Antibody Fv replacements against a bacterial DUF6429 domain-containing protein

The binder covered a mostly helical surface of a bacterial DUF6429 domain-containing protein. Leucines, a methionine and a valine formed a hydrophobic patch there, bordered by charged side chains and the target's C-terminal tail. All structures and outcomes below were model predictions, and none came from an experiment.

Target sequence: MQKDKINMLTLLLLYLNSWEEKGYFEPVRRAWKGHDFDTLNKLEEEGLITQSKTAKSLFLTEKGIEVAKGLESLLNNLKVE

Starting design: VH: EVQLQQSGAELVRPGALVKLSCKASGFTIKFHPIHWVKQRPEQGLEWIGWIHPGLGLIIYDPRFRGKASITADTSSNTAYLQLSSLTSEDAAVYYCATTRILRDKIYGYWGQGTTLTVSA VL: DIQMTQSPSSLFASLGGKVTITCKASQDIYKRLAWFQHKPGKGPRLLIHYASTLAPGIPSRFSGSGSGRDYSFSISNLEPEDIATYYCLQVIGIQTFGGGTKLEIK

The predicted pose of the binder on its target:
């Protein structure tokens, strides 16, 4: 429960701080790795990001972007707070 | 293929408790909000609340606090609606629903509904 | 809590015609409004979100508009499969359905 919440919020932070780069065929979305290793590994295990051992950044997958946009939409709809 | 398969019809006594289920396939409920909606012919549709299992966040309409309890089991990919202290006012069709944002398009998915009958 | 007032509660219309349904919110909902079609024995179907954006696979004869507190939904070139009850839903915080509009076609 608590760990799942941390993982979801980390995915949202990755997305909100991400940038788009020109790839060979399609734009790719990247973010910096400044987060807990176990959290990033779990997000990769669930297919939400893709990491490289040698890079300081990672890629968000299409699934990761979908889930993050869903989380962002939930946040945007809580304005009545 | 995204599907929400709801449990079968229930016939219960007043004052009893019932737990309705909503099993998802084609997506992982941990990552998406699951909504519950009540439908009575004269009252139309009423939003009960939603759960986001990954966030552990549950939101209820205040009218359903104390009546409804929404839970999820991510290992079985199933959401639940528990209704307590049943009265004739609780007899309705109950739907679960979710939305997905895919390539900036919003898709809505609904279960087939579960009919709850409360016998006098 | 945001109240949604949907009008009319029922409609009769002719095939090929046009109908318009309105929803008024008790406060600004910033276009956070969806429209649903509901037929007996089936779950509701998302038609429109963000006040005016068609959901995937929804024909362009369905349309929505509005801002602030005042929103409209229209169906043009009515077909027999459009017989249903239609609902608006505001999606800010505690979500609220309108009272519904039962559409019958003569």
């Amino acid at each position: 429960m608590q760990k799942d919440k941390i993982n979801m919020l980390t995915l949202l932070l990755l997305y909100l701080n991400s940038w788009e780069e020109k790839g060979y065929f399609e734009p790719v979305r990247r973010a910096w790795k400044g987060h807990d290793f176990d959290t990033l590994n779990k997000l990769e295990e669930e297919g939400l990001i893709t990491q490289s051992k040698t890079a300081k950044s990672l890629f968000l997958t299409e699934k990761g972007i979908e889930v993050a946009k869903g989380l962002e939409s939930l946040l945007n709809n809580l304005k009545v707070e | 293929e995204v599907q929400l398969q709801q449990s079968g019809a229930e016939l219960v006594r007043p004052g009893a408790l019932v737990k309705l289920s909503c099993k998802a396939s084609g997506f992982t409920i941990k990552f998406h909000p699951i909504h519950w909606v009540k439908q009575r012919p004269e009252q139309g549709l009423e939003w009960i609340g939603w759960i986001h299992p990954g966030l552990g966040l549950i939101i209820y309409d205040p009218r359903f606090r104390g009546k409804a309890s929404i839970t999820a089991d991510t290992s079985s990919n199933t959401a639940y609606l528990q209704l307590s202290s049943l009265t004739s006012e609780d007899a309705a069709v109950y739907y679960c629903a979710t939305t997905r944002i895919l390539r900036d398009k919003i898709y809505g998915y609904w279960g087939q509904g579960t009919t709850l009958t409360v016998s006098a | 809590d945001i109240q949604m007032t949907q009008s009319p509660s029922s409609l009769f219309a002719s095939l090929g015609g046009k109908v318009t349904i309105t929803c008024k919110a008790s406060q600004d909902i910033y276009k956070r409004l969806a429209w649903f079609q509901h037929k007996p024995g089936k779950g509701p179907r998302l038609l429109i979100h963000y006040a005016s954006t068609l959901a995937p696979g929804i024909p362009s004869r369905f349309s929505g508009s509005g801002s602030g507190r005042d929103y409209s939904f229209s169906i043009s070139n009515l077909e027999p499969e459009d017989i249903a009850t239609y609902y608006c839903l505001q999606v800010i915080g505690i979500q609220t359905f309108g009272g519904g509009t039962k559409l019958e076609i003569k």

Numbering is sequential along each chain. Binder residues are marked heavy or light, and unmarked residues belong to the target. Each trial was made on the template, the best design up to that point.

Trial 1 changed heavy glycine 54 to asparagine and heavy glycine 56 to glutamate. Against the template, this was predicted to leave a far poorer binder. Heavy Gly54 had made a backbone hydrogen bond with Lys5, while heavy Gly56 had no lasting contact. The variant could not be placed reliably. Glycine permits tight turns, which this loop may have needed.

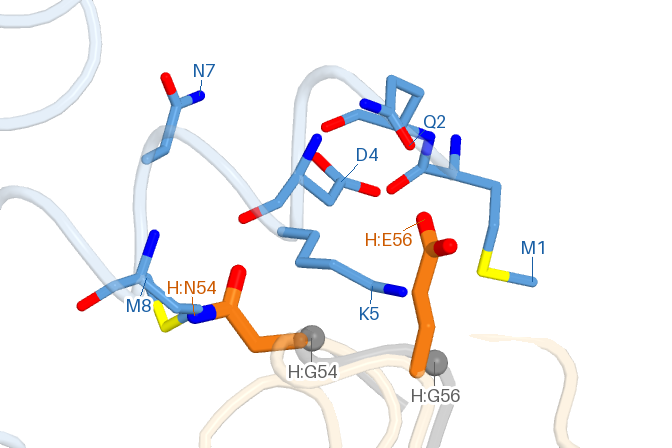
Heavy Gly54 to Asn and Gly56 to Glu, overlaid on the template pose near Asp4 and Lys5, with old side chains gray, new ones orange and target residues blue. These views use one predicted model apiece and draw its polar contacts as dashes; the text follows the consensus of the predictions, so the two can differ.

Trial 2 changed heavy phenylalanine 31 to aspartate, heavy glycine 56 to arginine, light valine 91 to alanine and light isoleucine 92 to leucine. The variant was predicted to engage the target far less tightly, and its position was uncertain. Heavy Phe31 had rested against Met8, Glu46, Leu48, Lys63 and Val67, and light Ile92 against Lys79 and Val80. A short carboxylate seemed ill suited to the largely oily site of heavy Phe31.

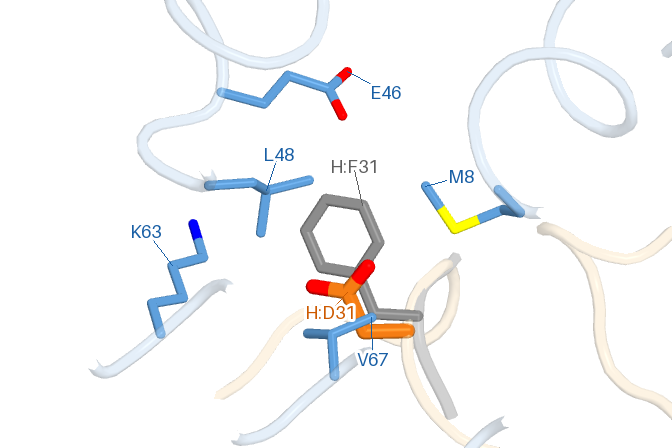
Heavy Phe31 to Asp, overlaid on the template pose near Met8, Leu48 and Val67.

Trial 3 changed heavy histidine 32 to tyrosine, heavy leucine 57 to methionine and heavy arginine 103 to glycine. Predicted affinity increased, and this variant became the template. Where histidine had only grazed Glu66, heavy Tyr32 lay against it and formed a hydrogen bond. Heavy Met57 reached Leu78, a new hydrophobic contact. Heavy Gly103 traded the arginine's salt bridge with Glu62 for a backbone hydrogen bond to Lys69, and heavy Asp104 lost its salt bridge with Lys69. The new contacts apparently outweighed those losses, though no single replacement could be credited.

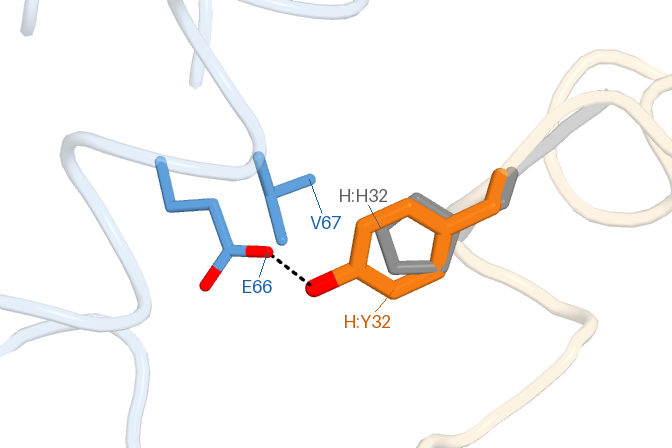
Heavy His32 to Tyr beside Glu66 and Val67.

Trial 4 changed heavy phenylalanine 31 to tyrosine, heavy histidine 52 to phenylalanine and heavy arginine 100 to leucine. Predicted binding went down. Heavy Tyr31 hydrogen-bonded to Glu46 but left Lys63, and heavy Phe52 added Met8 to its contacts with Leu71 and Leu74. Heavy Leu100 lost the arginine's salt bridge with Glu66, and heavy Tyr32 and Pro33 let go of Glu66 and Leu74 respectively. Heavy Gly103 gained a backbone hydrogen bond to Glu66 and heavy Asp104 regained Lys69, but the side-chain losses around Glu66 may have mattered more.

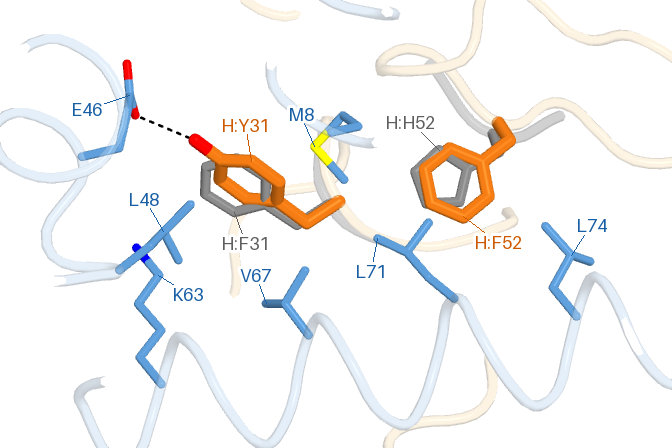
Heavy Phe31 to Tyr and His52 to Phe near Met8, Glu46, Leu71 and Leu74.

Trial 5 changed heavy glycine 54 to arginine, heavy methionine 57 to isoleucine and light glycine 93 to serine. The modelled complex appeared far less stable than the template's, with no dependable arrangement. Both glycines had bonded backbone to backbone with the target, heavy Gly54 with Lys5 and light Gly93 with Asn77. Side chains may have disturbed these close approaches.

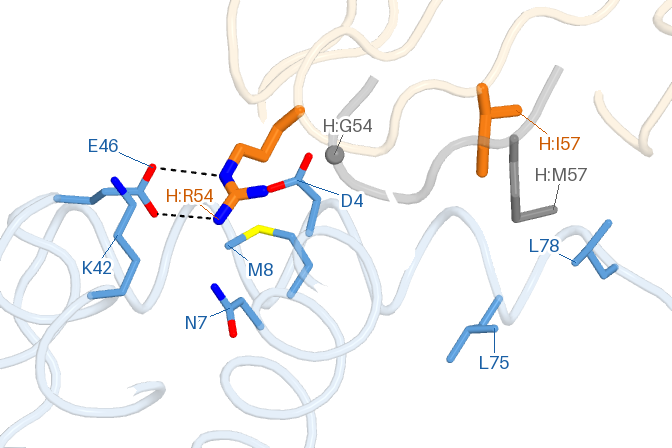
Heavy Gly54 to Arg and Met57 to Ile near Asp4, Glu46 and Leu78.

Trial 6 changed heavy phenylalanine 31 to leucine, heavy arginine 100 to lysine and light isoleucine 92 to methionine. These were predicted to make a much poorer binder, which could not be positioned with confidence. Each kept its chemical class, so shape perhaps mattered. Leucine lacks the broad ring that had spanned Met8 to Val67, and lysine lacks the forked group with which arginine had met Glu66.

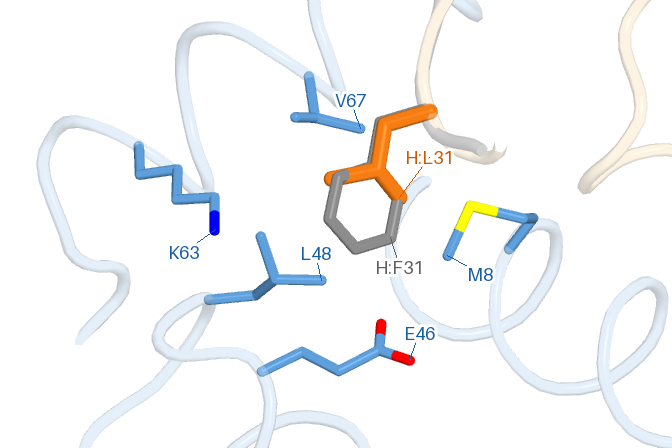
Heavy Phe31 to Leu among Met8, Glu46, Leu48, Lys63 and Val67.

Trial 7 changed heavy isoleucine 101 to arginine and light valine 91 to asparagine. The variant was expected to hold the target much less tightly. Heavy Arg101 still lay against Lys69, and light position 91 still only brushed Asn77. However, heavy Gly103 lost its hydrogen bond to Lys69, and light Tyr30 lost Val80. A positive charge beside a lysine may have unsettled the loop.

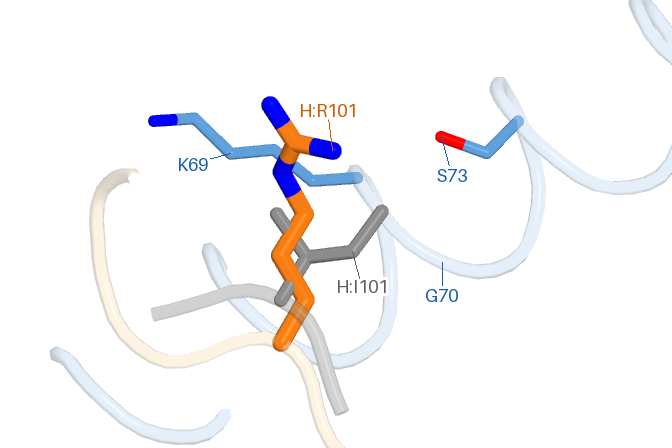
Heavy Ile101 to Arg near Lys69, Gly70 and Ser73.

Trial 8 changed heavy histidine 52 to phenylalanine, heavy glycine 103 to tyrosine and light glycine 93 to proline. Computed affinity decreased sharply, and no trustworthy placement emerged. Heavy Phe52 had been accommodated in trial 4, so suspicion leaned toward the former glycines, whose backbones had bonded to Lys69 and Asn77. Proline restricts the backbone and has no amide hydrogen to donate.

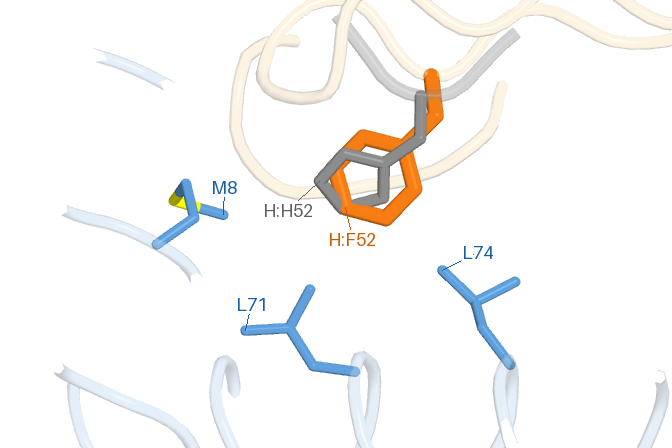
Heavy His52 to Phe near Met8, Leu71 and Leu74.

Trial 9 changed heavy lysine 30 to threonine, heavy glycine 54 to tyrosine, heavy methionine 57 to asparagine and heavy leucine 102 to valine. Predicted binding fell steeply, and the orientation was unresolved. Threonine could not supply the lysine's salt bridges with Asp4 and Glu46. The other replacements put a bulky ring at the Lys5 approach, a polar group where methionine had met Leu78, and a shorter side chain by Glu66.

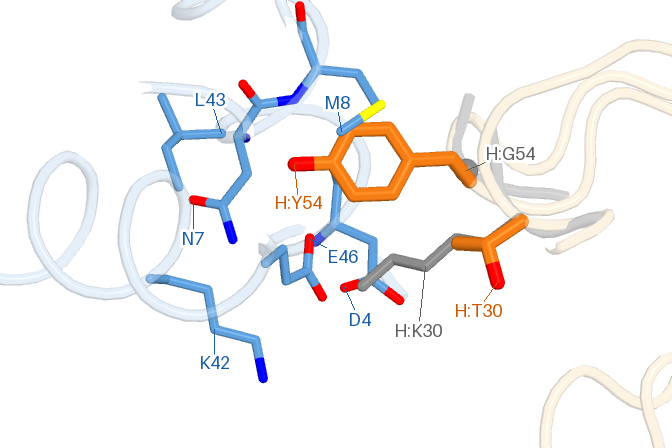
Heavy Gly54 to Tyr and Lys30 to Thr, overlaid on the template pose near Asp4 and Glu46.

Trial 10 changed heavy phenylalanine 31 to tyrosine, heavy arginine 100 to methionine, light glycine 93 to phenylalanine and light glutamine 95 to histidine. The predicted complex looked far less stable, and its geometry was unreliable. As in trial 4, the charge paired with Glu66 was removed, and this time a large ring also replaced the glycine beside Asn77. Light Gln95 had made no persistent contact.

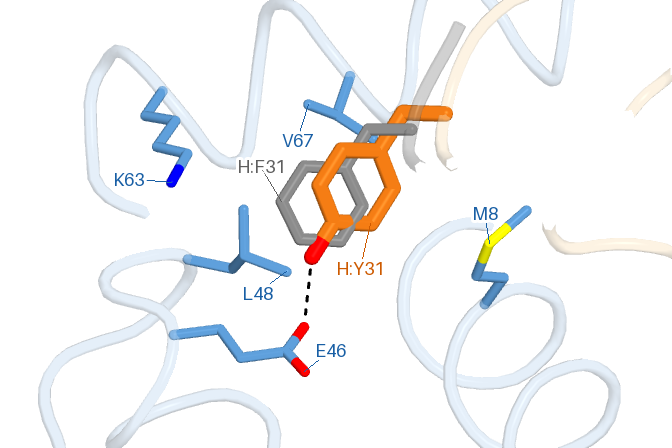
Heavy Phe31 to Tyr near Met8, Glu46 and Val67.

Trial 11 changed heavy glycine 54 to arginine, heavy glycine 103 to glutamate, light arginine 32 to lysine and light glycine 93 to asparagine. The result was predicted to be a far poorer binder. Heavy Arg54 formed salt bridges with Asp4 and Glu46 but lost the backbone bond to Lys5, and heavy Lys30 left Asp4. Heavy Leu55 and Met57 gained contact with Lys5, while heavy Pro33 lost Leu74 and heavy Glu103 held nothing. Light Lys32 shifted its hydrogen bond from Asn77 to the Asn76 backbone, and light Asn93 kept its bond to Asn77. The new salt bridges seemingly came at the cost of the existing fit.

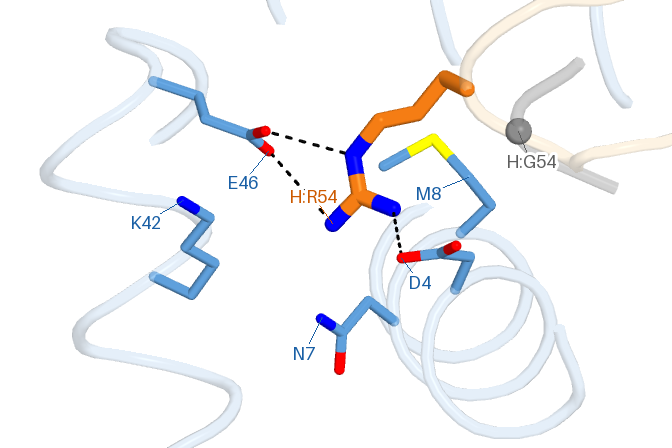
Heavy Gly54 to Arg near Asp4, Met8 and Glu46.

Trial 12 changed heavy leucine 55 to tyrosine, light arginine 32 to tyrosine and light glycine 93 to leucine. The variant was modelled as engaging far less tightly, without a settled position. Heavy Leu55 had nestled against Leu9 and Leu71, where tyrosine may have been too large. Both light replacements altered residues that had hydrogen-bonded to Asn77.

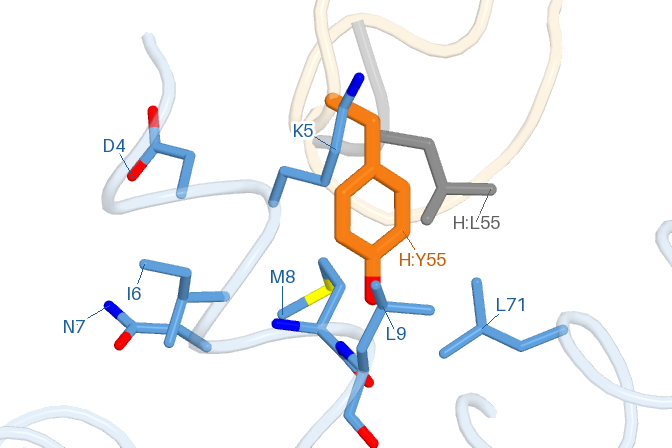
Heavy Leu55 to Tyr, overlaid on the template pose near Leu9 and Leu71.

Trial 13 changed heavy threonine 28 to phenylalanine, heavy glycine 103 to phenylalanine and light arginine 32 to asparagine. Expected affinity dropped greatly, and the placement was doubtful. Heavy Thr28 had only skimmed Lys63. A ring at heavy position 103 may have disrupted the backbone approach to Lys69, and the shorter asparagine may not have reached Asn77.

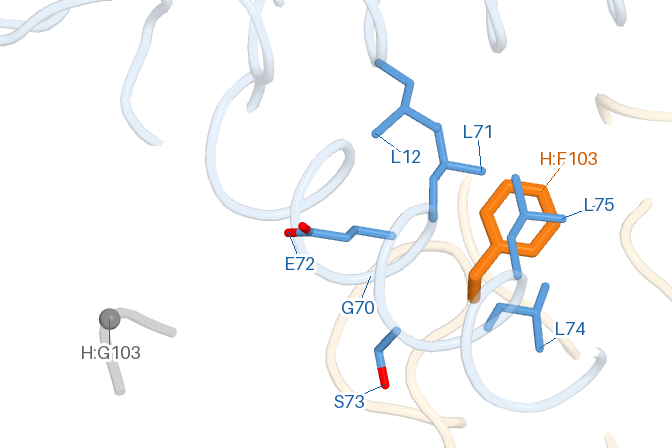
Heavy Gly103 to Phe, overlaid on the template pose near Gly70, Ser73 and Leu74.

Trial 14 changed heavy leucine 55 to glutamine and light tyrosine 30 to threonine. Modelled binding went far down, with no convincing arrangement. Both positions had made hydrophobic contacts, heavy Leu55 with Leu9 and Leu71 and light Tyr30 with Val80. A polar amide and a short threonine probably covered these surfaces poorly.

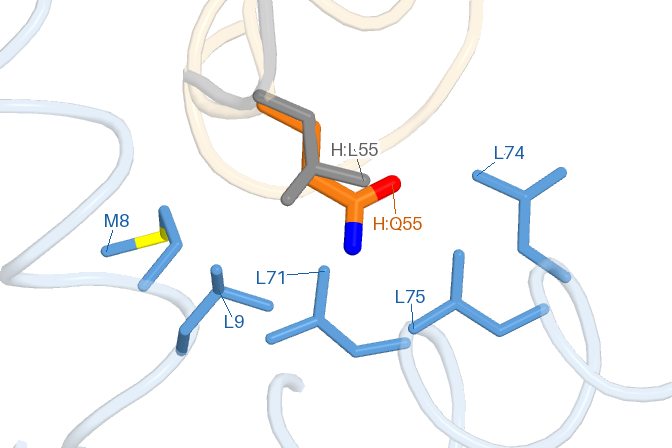
Heavy Leu55 to Gln, overlaid on the template pose near Leu9 and Leu71.

Trial 15 changed heavy threonine 28 to isoleucine, heavy isoleucine 101 to valine and light tyrosine 30 to tryptophan. The computed complex appeared less stable. Heavy Ile28 still just skimmed Lys63, and light Trp30 kept Val80. Heavy Val101, one carbon shorter, lost Lys69 and merely grazed Glu66, a plausible source of the decline.

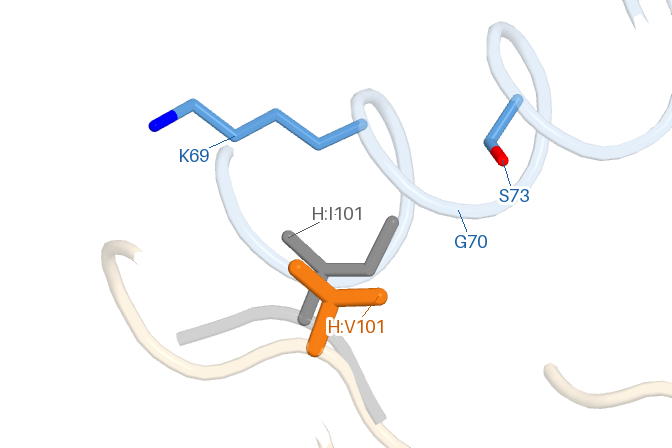
Heavy Ile101 to Val near Lys69, Gly70 and Ser73.

Trial 16 changed heavy isoleucine 29 to valine and heavy leucine 102 to isoleucine. The pair was predicted to leave a better binder, and it became the template. Heavy position 29 had no lasting target contact before or after, and heavy Ile102 lay against Glu66 as leucine had. The contacts did not explain the gain.

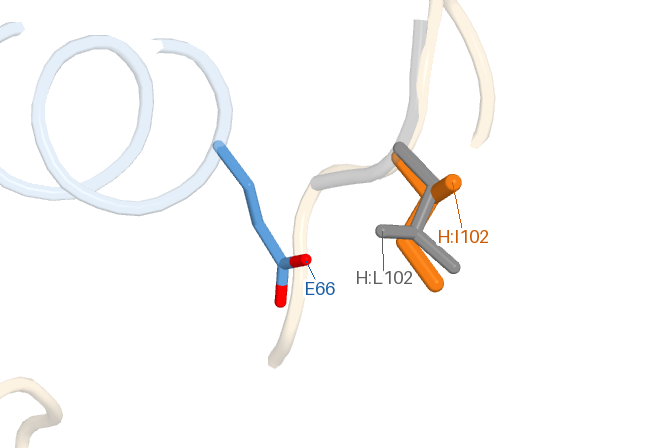
Heavy Leu102 to Ile beside Glu66.

Trial 17 changed heavy tyrosine 32 to aspartate, heavy proline 33 to alanine, heavy leucine 55 to alanine and light tyrosine 30 to phenylalanine. The variant was predicted to bind far less tightly and could not be located reliably. Aspartate would be expected to repel Glu66, the tyrosine's former partner, and alanine offered little to Leu9 and Leu71. Heavy Pro33 had touched Leu74, while light Tyr30 by now only brushed Glu81.

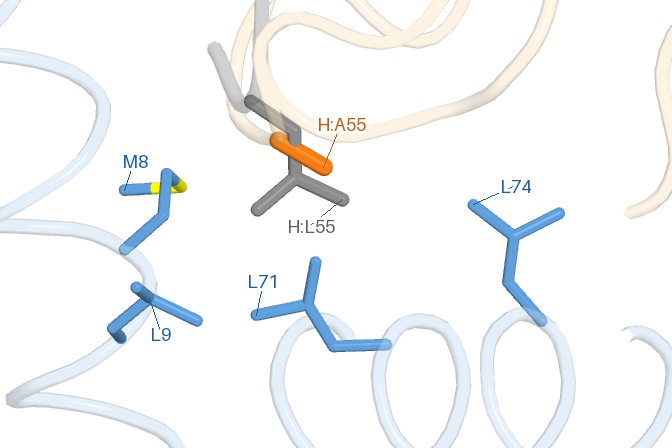
Heavy Leu55 to Ala, overlaid on the template pose near Leu9 and Leu71.

Trial 18 changed heavy proline 33 to alanine, heavy lysine 105 to glutamine, light tyrosine 30 to arginine and light isoleucine 92 to valine. Predicted affinity increased, and all four were carried forward. Light Arg30 turned a glancing contact with Glu81 into close packing and a salt bridge. Heavy Ala33 kept Leu74, light Val92 kept Val80, and heavy position 105 stayed without a stable contact. The new charge pair was a likely contributor, though it was never tested alone.

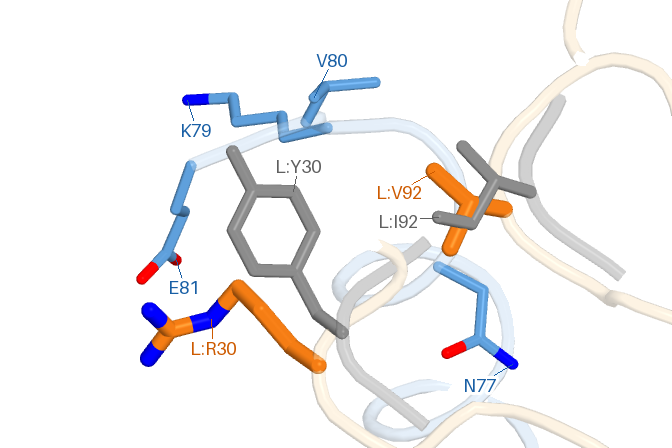
Light Tyr30 to Arg and Ile92 to Val near Val80 and Glu81.

The best design combined the replacements of trials 3, 16 and 18. It was predicted to bind far better than the start, with a confidently modelled interface in which heavy Asp104 again paired with Lys69.

Final design: VH: EVQLQQSGAELVRPGALVKLSCKASGFTVKFYAIHWVKQRPEQGLEWIGWIHPGLGMIIYDPRFRGKASITADTSSNTAYLQLSSLTSEDAAVYYCATTRIIGDQIYGYWGQGTTLTVSA VL: DIQMTQSPSSLFASLGGKVTITCKASQDIRKRLAWFQHKPGKGPRLLIHYASTLAPGIPSRFSGSGSGRDYSFSISNLEPEDIATYYCLQVVGIQTFGGGTKLEIK

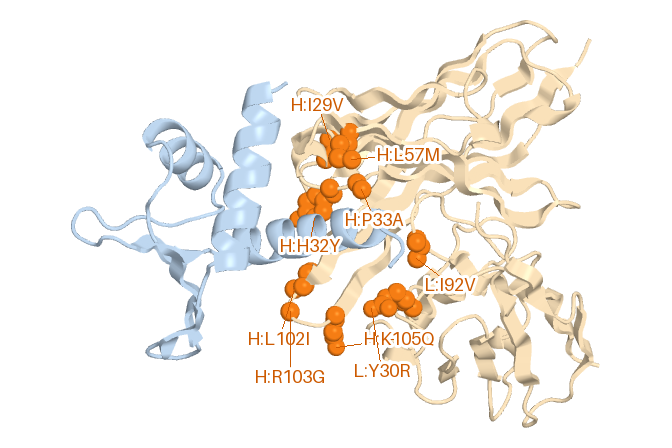
The final complex, with the target pale blue, the binder pale orange and side chains differing from the start as orange spheres.

Because replacements always came in groups, preferences at single positions remained inferences. On the hydrophobic patch, the predictions favored heavy Phe31 against Met8, Leu48 and Val67, heavy Leu55 against Leu9 and Leu71, and heavy Trp50 and His52 over Leu74. At the acidic border they favored positive partners: heavy Lys30 for Asp4 and Glu46, heavy Arg100 for Glu66, and light Arg30 for Glu81. Heavy Tyr32 and light Arg32 supplied hydrogen bonds to Glu66 and Asn77, and heavy Ile101 gave Lys69 an uncharged surface.

The predictions also favored glycine at heavy 54, heavy 103 and light 93, where the backbone bonded to the target. They argued against adding side chains there, changing the size or polarity of heavy Phe31 or Leu55, and placing like charges beside Glu66 or Lys69.